Target, the ribonuclease VapC: MPSLDTNVLVRWLVADDATQADRVLALLAQAQRRGEPLWVPVTVVLELEWVLRSRYGYRRAQILMALDALLQTRELAWQHEAAVEEALWRCRRDEAPDFADCLHLALAAQAGQTPWWTFDRRAARADPARWLAAPSTDDA

Starting antibody Fv: VH: QVQLVQSGAEVKKPGASVKVSCKAFGYNNTFYFIHWVRQAPGQGLEWVGWILISTGKTNYAQKFQGRVTMTRDTSISTAYMELSRLRSDDTAVYYCARSLLLQTELDIWGQGTMVTVSS VL: DIQMTQSPSSVSASVGDRVTIACRASESIDNSLNWYQQRPGKAPQLLIYAASTLQSGVPSRFSGSGSGTDFTLTINSLQPEDFATYYCQQLYTYPFTFGGGTKLEIK

Predicted structure:
Amino acid sequence: MPSLDTNVLVRWLVADDATQADRVLALLAQAQRRGEPLWVPVTVVLELEWVLRSRYGYRRAQILMALDALLQTRELAWQHEAAVEEALWRCRRDEAPDFADCLHLALAAQAGQTPWWTFDRRAARADPARWLAAPSTDDA
Amino acid sequence: QVQLVQSGAEVKKPGASVKVSCKAFGYNNTFYFIHWVRQAPGQGLEWVGWILISTGKTNYAQKFQGRVTMTRDTSISTAYMELSRLRSDDTAVYYCARSLLLQTELDIWGQGTMVTVSS
Amino acid sequence: DIQMTQSPSSVSASVGDRVTIACRASESIDNSLNWYQQRPGKAPQLLIYAASTLQSGVPSRFSGSGSGTDFTLTINSLQPEDFATYYCQQLYTYPFTFGGGTKLEIK
């Protein structure tokens, strides 16, 4: 199963280079004909959100819609798909942290590696996240 | 290069339904919305809703909820809007317009479809 | 629903004039505002998006400004082809409502 880099997904979604966008569409058509999806690492999902937000300036709602549309794409297979889906669900809630924290938390929860310690107060509001407070001055 | 071509004018009686089509040319990607916007004679523009072509997800203005259905057929690059239980005040030109998934502006518009509802 | 109020509803002007059209949102929409031009019998065409960004191919005599609730479209040195109806639209929250339009007529 072949895999995709972040910039391939960017060319597909943003279509700011017509030649490369056409090549991505050809790759997707080939994957459909072969019945073999293109695999997306979870680190690429994280990078894609950052690129769309930081380099292209898209709004949170636009980015979440794009990630959701990609998840529903038959030609793609996802590393840790359930965690990516949970991250999107968490990110749509009021006062949710950024997508990166939602994904980290979802991955930690699914792996049973909790609590997830953070300095992000918004993220710490939801289980199993916990805000890292100053240490107690008590010693044994 | 990119254009939207709509189906022809319709005349309907009150209580009937109408289905308008909007075919996209010059764009093979499915990551876009088709919005439907109507304009009654001599009146302003009114947003009806959108359909996301890639997923088939829809969002309808509350005024039309329960009477409008938007669908698409990606194999022929065509979106549809069906409006049921027509009333005389549904008489309008119905436009389809595109926005790319990561954008909000309606950058390409169809030519419009006149729907006349008369008793 | 966010109400979009355009003013004036119509304006008469001469070729070469400067015209401003106002659009007011009933609540803050940040910069999520588009402007469209509609010539008689034609579909609308996008002029400006994100309050102030000109669409490709739109003449530089058009400009948009504002954020929050108060927005303006300015046309410097009107041309004969500018006589049309202008609409604003907010895209901040559903439903994506339009202003009532401003008809620009030749004097």

The site on VapC comprises helical residues Trp12, Leu13, Val14, Leu25, Leu52, Gln62, Ile63, Met65, Ala66, Ala69, Leu70 and Gln72, and loop residues Ala15, Tyr58, Arg59 and Thr73. Numbering is sequential along each chain, and residues without a chain label are the target's. All structures and binding effects are computed, not measured.

Problem: Heavy-chain Phe31 rests against Trp12, Leu13, Ala69 and Leu70, while light-chain Ser32 grazes Arg59. How would heavy-chain F31E with light-chain S32H change the interaction?

Solution: They are predicted to weaken it greatly, leaving no reliable pose. Burying a charge in a nonpolar patch is a plausible cause. The start remains the working design.

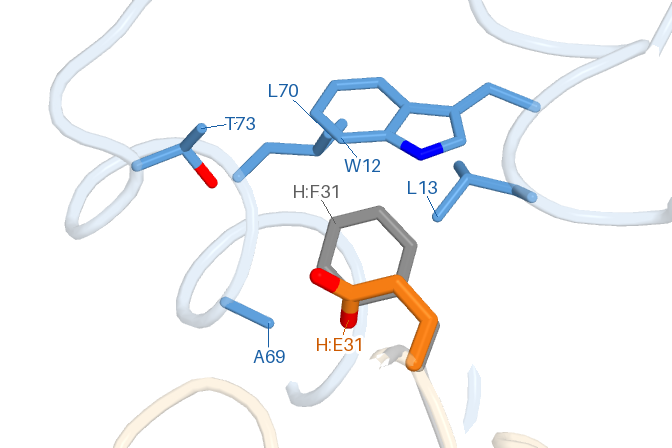
Heavy-chain F31E overlaid on the earlier pose near Trp12, Leu13 and Leu70, with the old side chain gray, the new orange and target residues blue. In every panel, a dashed line is a polar contact in that particular model; some don't hold up in repeat predictions, and the text doesn't count them.

Problem: Heavy-chain Phe33 lies against Met65, and light-chain Asp30 has no lasting contact. Where does heavy-chain F33N with light-chain D30K stand against the working design?

Solution: Far behind in predicted binding, with no dependable placement. Asparagine may cover Met65 poorly, though either substitution could be responsible.

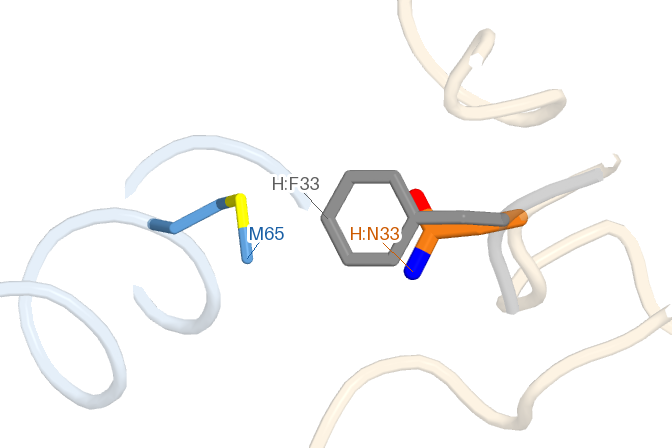
Heavy-chain F33N beside Met65.

Problem: Heavy-chain Asn29 hydrogen-bonds to the Trp12 backbone, and light-chain Leu91 has no stable contact. Does heavy-chain N29W with light-chain L91D improve binding, or is it a liability?

Solution: It improves predicted binding, and both substitutions are kept. The tryptophan finds no steady partner, the aspartate brushes Arg59, and the light-chain Tyr92 backbone gains a hydrogen bond to Arg59. Negative charge near that arginine probably helps.

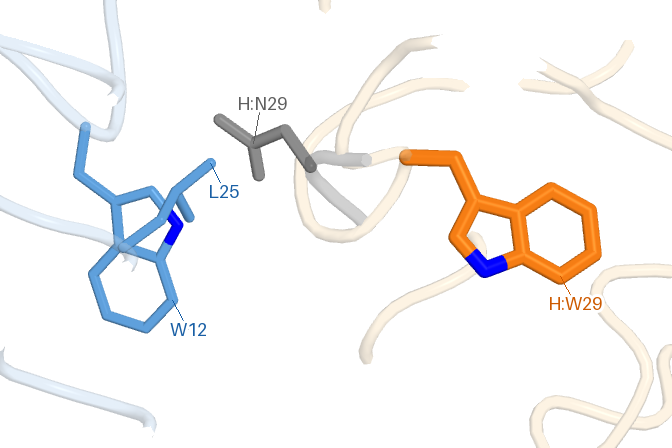
Heavy-chain N29W with Trp12 and Leu25.

Problem: Light-chain Asp91 just reaches Arg59. Does the light-chain D91S variant gain or lose affinity?

Solution: It loses much of its predicted affinity. Serine holds no contact, and heavy-chain Lys57 ends up near the target's like-charged Arg92. The acid seems to matter more than its slight contact suggests, perhaps because charges attract at a distance.

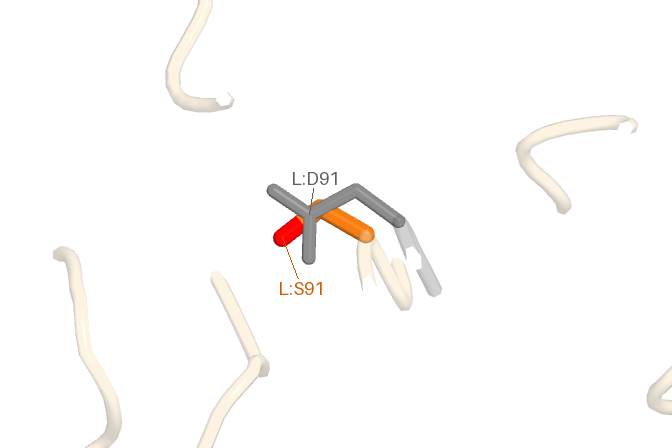
Light-chain D91S, with no target residue close enough to draw.

Problem: Heavy-chain Phe31 covers the Trp12 patch, and heavy-chain Leu102 meets Leu13, Leu52, Tyr58, Gln62 and Ala66. What would heavy-chain F31V and L102V do to the interaction?

Solution: They would sharply weaken it in the model. The antibody shifts, moving heavy-chain Val31 to Ala15 and Leu25 and heavy-chain Trp50 off Met65. Heavy-chain Val102 gains a backbone hydrogen bond to Gln62 but misses Leu52. The valines may be too short to anchor the pose.

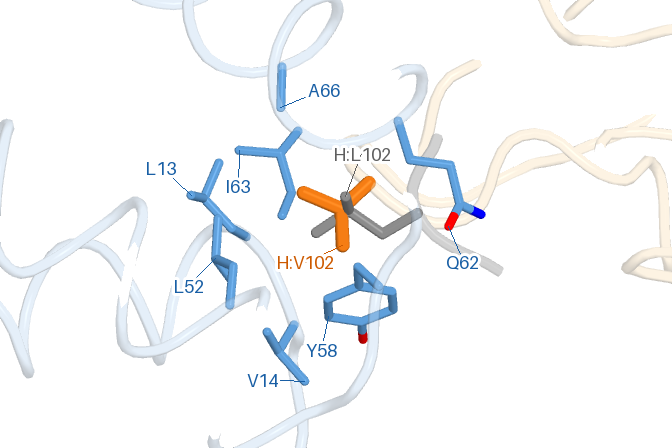
Heavy-chain L102V among Leu13, Leu52, Tyr58 and Ala66.

Problem: Heavy-chain Gln103 hydrogen-bonds to Tyr58, while light-chain Tyr94 has no regular partner. Where do heavy-chain Q103K and light-chain Y94F place the variant?

Solution: Behind the working design in predicted binding. Lysine only skims Val14 and Ala15, and phenylalanine adds no contact. The missing Tyr58 bond is the likeliest cost.

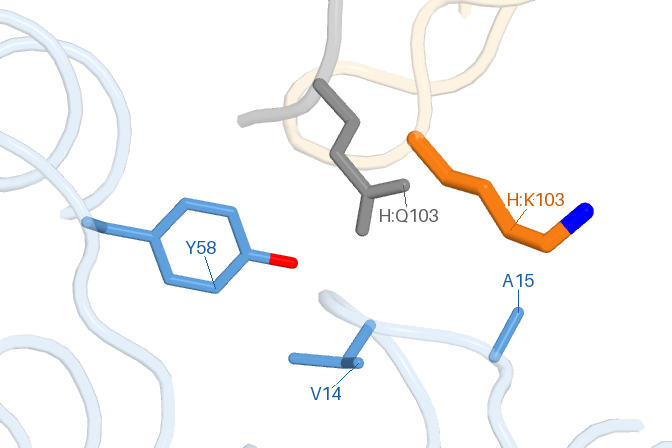
Heavy-chain Q103K with Val14, Ala15 and Tyr58.

Problem: Heavy-chain Leu101 sits on Met65 and Ala66, and light-chain Asp91 borders Arg59. Does heavy-chain L101D with light-chain D91G help or hurt?

Solution: The pair is a severe predicted liability, and no clear pose emerges. It puts an acid against nonpolar surface and removes one near an arginine, both probably costly.

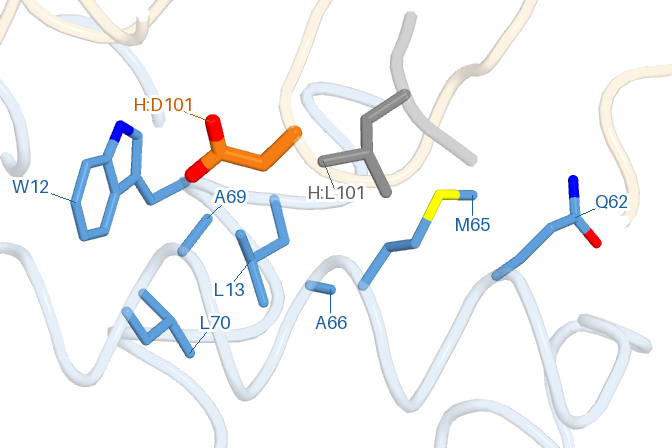
Heavy-chain L101D near Gln62, Met65 and Ala66.

Problem: Heavy-chain Phe31 occupies the Trp12 patch, and heavy-chain Leu101 covers Met65 and Ala66. Is affinity gained or lost with heavy-chain F31M and L101F?

Solution: Predicted affinity falls steeply, and the placement is uncertain. Both replacements are hydrophobic, so shape probably matters at one or both positions.

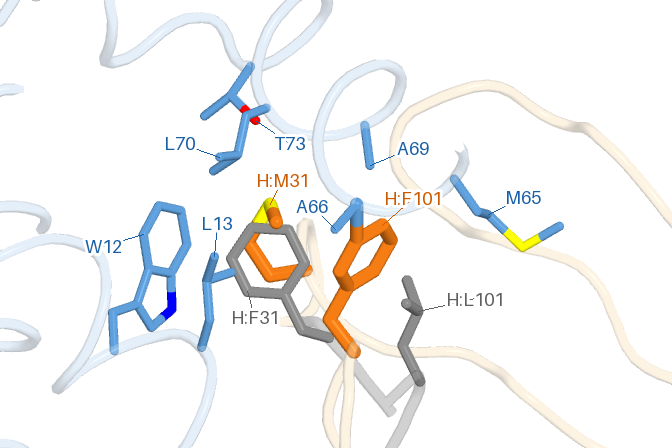
Heavy-chain F31M and L101F with Trp12, Leu13, Met65 and Ala66.

Problem: Heavy-chain Trp50 touches Met65, and heavy-chain Leu102 fills the pocket around Leu13, Leu52 and Tyr58. How would heavy-chain W50M and L102Q alter the interaction?

Solution: They are expected to weaken it drastically, with no trustworthy pose. A polar amide may suit this oily pocket badly, and Met65 may lose aromatic cover.

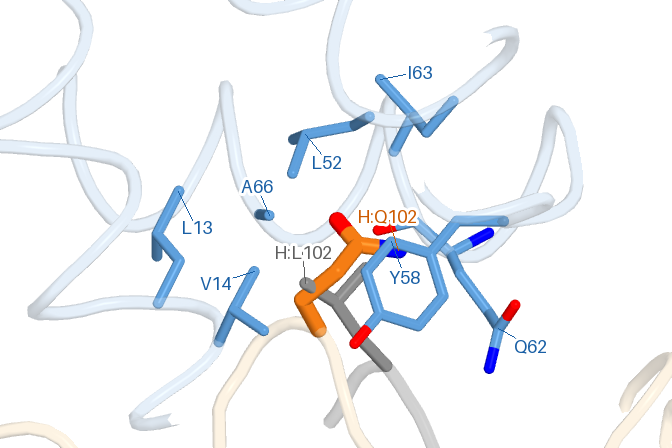
Heavy-chain L102Q among Leu13, Leu52 and Tyr58.

Problem: Heavy-chain Leu102 occupies that same pocket, and light-chain Ser32 brushes Arg59. Where does heavy-chain L102S with light-chain S32K stand?

Solution: Far behind the working design, by prediction, and without a settled pose. Serine likely leaves the pocket unfilled, while lysine may repel Arg59.

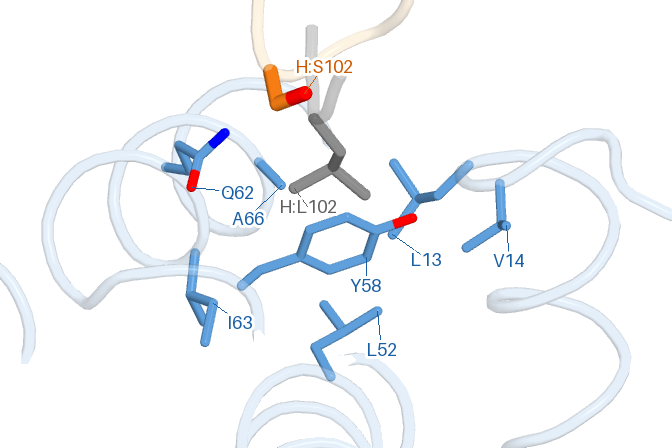
Heavy-chain L102S overlaid on the earlier pose, with Leu13, Leu52 and Tyr58.

Problem: Light-chain Ser32 makes only glancing contact with Arg59. Is light-chain S32D an improvement or a liability?

Solution: It improves computed binding and joins the working design. The aspartate forms a salt bridge with Arg59, the probable source of the gain.

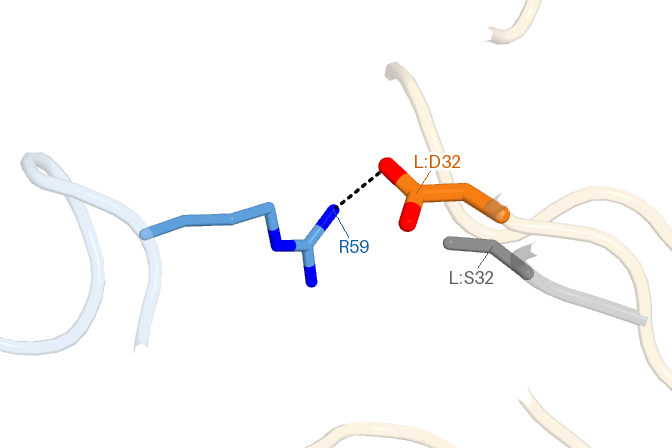
Light-chain S32D beside Arg59.

Problem: Heavy-chain Trp29 has no persistent contact, and heavy-chain Thr104 skims Arg59 and Gln62. Do heavy-chain W29N and T104P raise or lower affinity?

Solution: They lower predicted affinity greatly. Asparagine replaces heavy-chain Asn28 against Leu25, and proline grazes Gln62. Heavy-chain Leu100 leaves Val14, and heavy-chain Leu101 loses its backbone hydrogen bond to Gln62. Proline may distort the CDR-H3 loop, though this round cannot separate the substitutions.

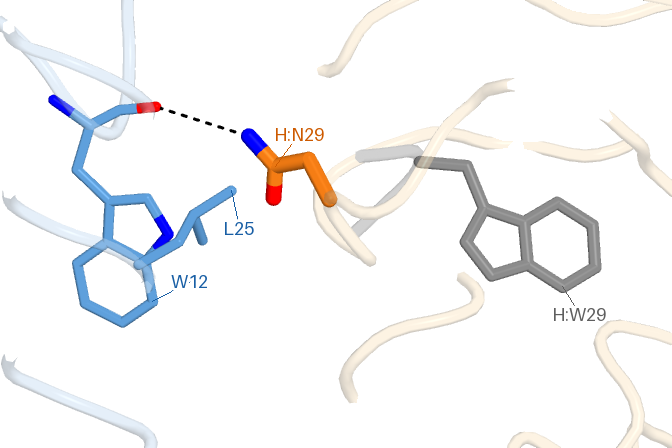
Heavy-chain W29N with Trp12 and Leu25.

Problem: Light-chain Asp91 now makes a backbone hydrogen bond to Arg59, and light-chain Tyr94 brushes Gln62. How would light-chain D91G and Y94M affect the interaction?

Solution: They would weaken it, the model predicts. Glycine scarcely reaches Arg59, methionine holds no contact, and heavy-chain contacts with Gln62 and Tyr58 are lost. Removing the acid again seems costly.

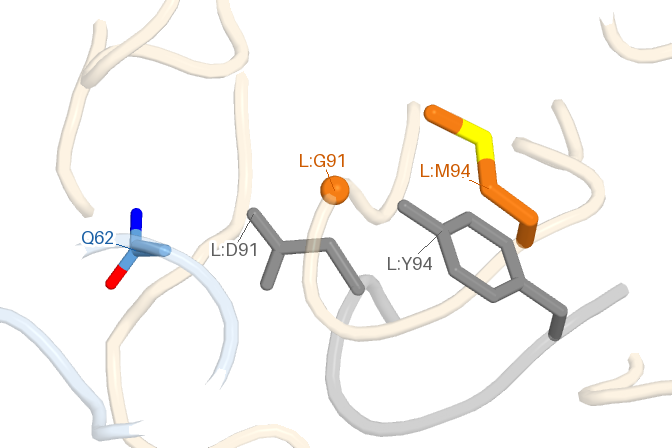
Light-chain D91G and Y94M with Gln62.

Problem: Heavy-chain Leu102 contacts Leu13, Leu52, Tyr58, Gln62 and Ala66. Is heavy-chain L102M ahead of the working design, behind it or level?

Solution: Behind in predicted binding. Methionine misses Leu52 and Ala66, and its loop neighbors lose contacts with Val14, Gln62 and Tyr58. Leucine's particular length and branching appear to fit the pocket better.

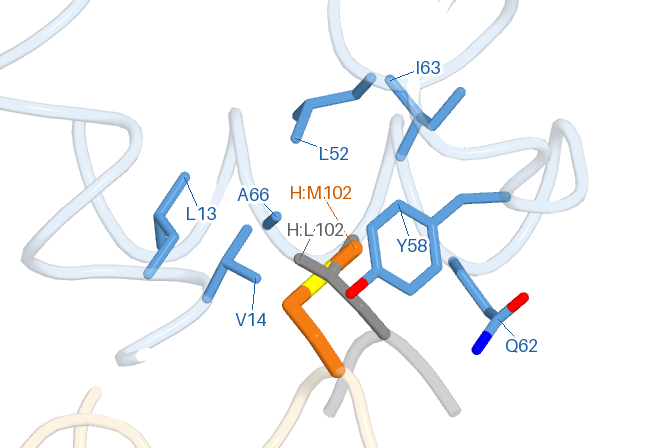
Heavy-chain L102M among Leu13, Leu52, Tyr58 and Ala66.

Problem: Heavy-chain Thr104 lightly touches Arg59 and Gln62, while light-chain Asp32 salt-bridges Arg59. Does heavy-chain T104L with light-chain D32P benefit binding or harm it?

Solution: It benefits predicted binding, and both substitutions carry forward. Leucine settles against Gln62, which heavy-chain Leu102 releases. Proline lies against Arg59, and light-chain Asp91 takes over the salt bridge. The gain plausibly comes from adding packing while retaining a charge pair.

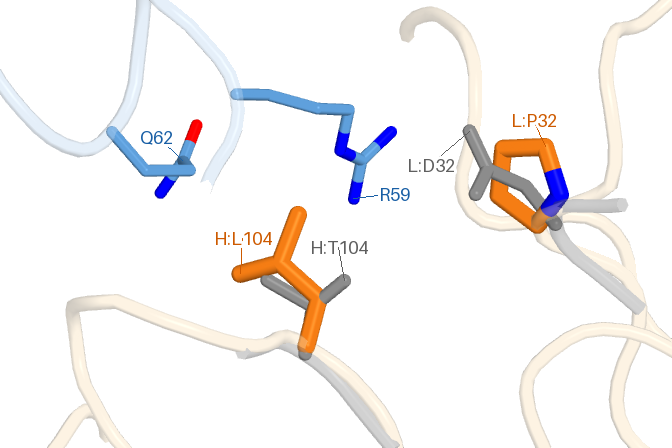
Heavy-chain T104L and light-chain D32P with Arg59 and Gln62.

Problem: Heavy-chain Phe31 meets Trp12, Leu13, Ala69 and Leu70, and light-chain Pro32 rests on Arg59. Does heavy-chain F31L with light-chain P32W gain or lose affinity?

Solution: It loses heavily in computed affinity. Leucine keeps the same partners, while tryptophan only grazes Arg59 and Gln62. Elsewhere, some contacts form while others with Leu25, Val14 and Gln62 break. Leucine may fill its patch less fully, or tryptophan may crowd the interface.

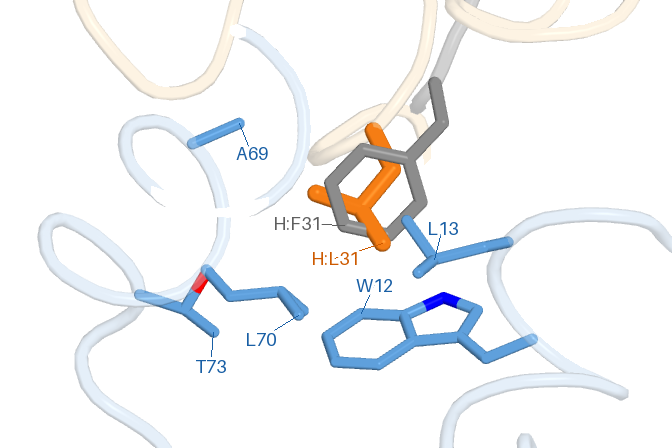
Heavy-chain F31L with Trp12, Leu13, Ala69 and Leu70.

Problem: Heavy-chain Leu100 touches Val14, and heavy-chain Leu102 nestles among Leu13, Val14, Leu52, Tyr58, Ile63 and Ala66. How would heavy-chain L100W and L102K change the interaction?

Solution: They are predicted to weaken it severely, with no credible pose. A buried lysine is probably unfavorable, and tryptophan's bulk may add strain.

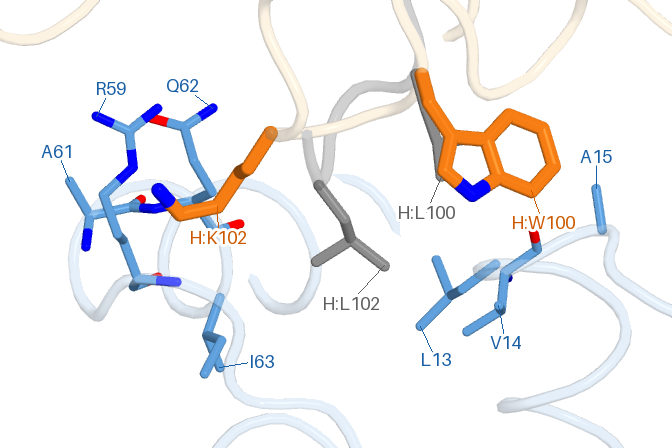
Heavy-chain L102K and L100W overlaid on the earlier pose, near Leu13, Val14 and Gln62.

The best design carries heavy-chain N29W and T104L with light-chain S32P and L91D, and is predicted to bind far better than the start, in a confidently modelled pose.

Final sequence: VH: QVQLVQSGAEVKKPGASVKVSCKAFGYNWTFYFIHWVRQAPGQGLEWVGWILISTGKTNYAQKFQGRVTMTRDTSISTAYMELSRLRSDDTAVYYCARSLLLQLELDIWGQGTMVTVSS VL: DIQMTQSPSSVSASVGDRVTIACRASESIDNPLNWYQQRPGKAPQLLIYAASTLQSGVPSRFSGSGSGTDFTLTINSLQPEDFATYYCQQDYTYPFTFGGGTKLEIK

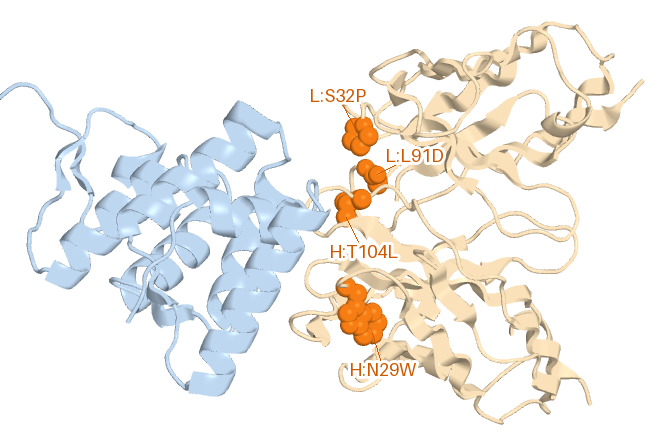
The final complex, with the target pale blue, the binder pale orange and side chains that differ from the start as orange spheres.

The predictions favor a closely fitted hydrophobic core: heavy-chain Phe31 on the Trp12 patch, heavy-chain Leu102 in the pocket reaching Leu52, and heavy-chain Phe33, Trp50 and Leu101 around Met65. Of these, only heavy-chain Leu102 is tested alone. At the rim they favor heavy-chain Gln103 beside Tyr58, heavy-chain Leu104 on Gln62, and light-chain Asp91 and Pro32 supplying charge and packing for Arg59. The contacts suggest no clear role for heavy-chain Trp29.

They disfavor polar or charged side chains in the core, hydrophobic replacements of a different shape there, and removal of the acid at light-chain position 91.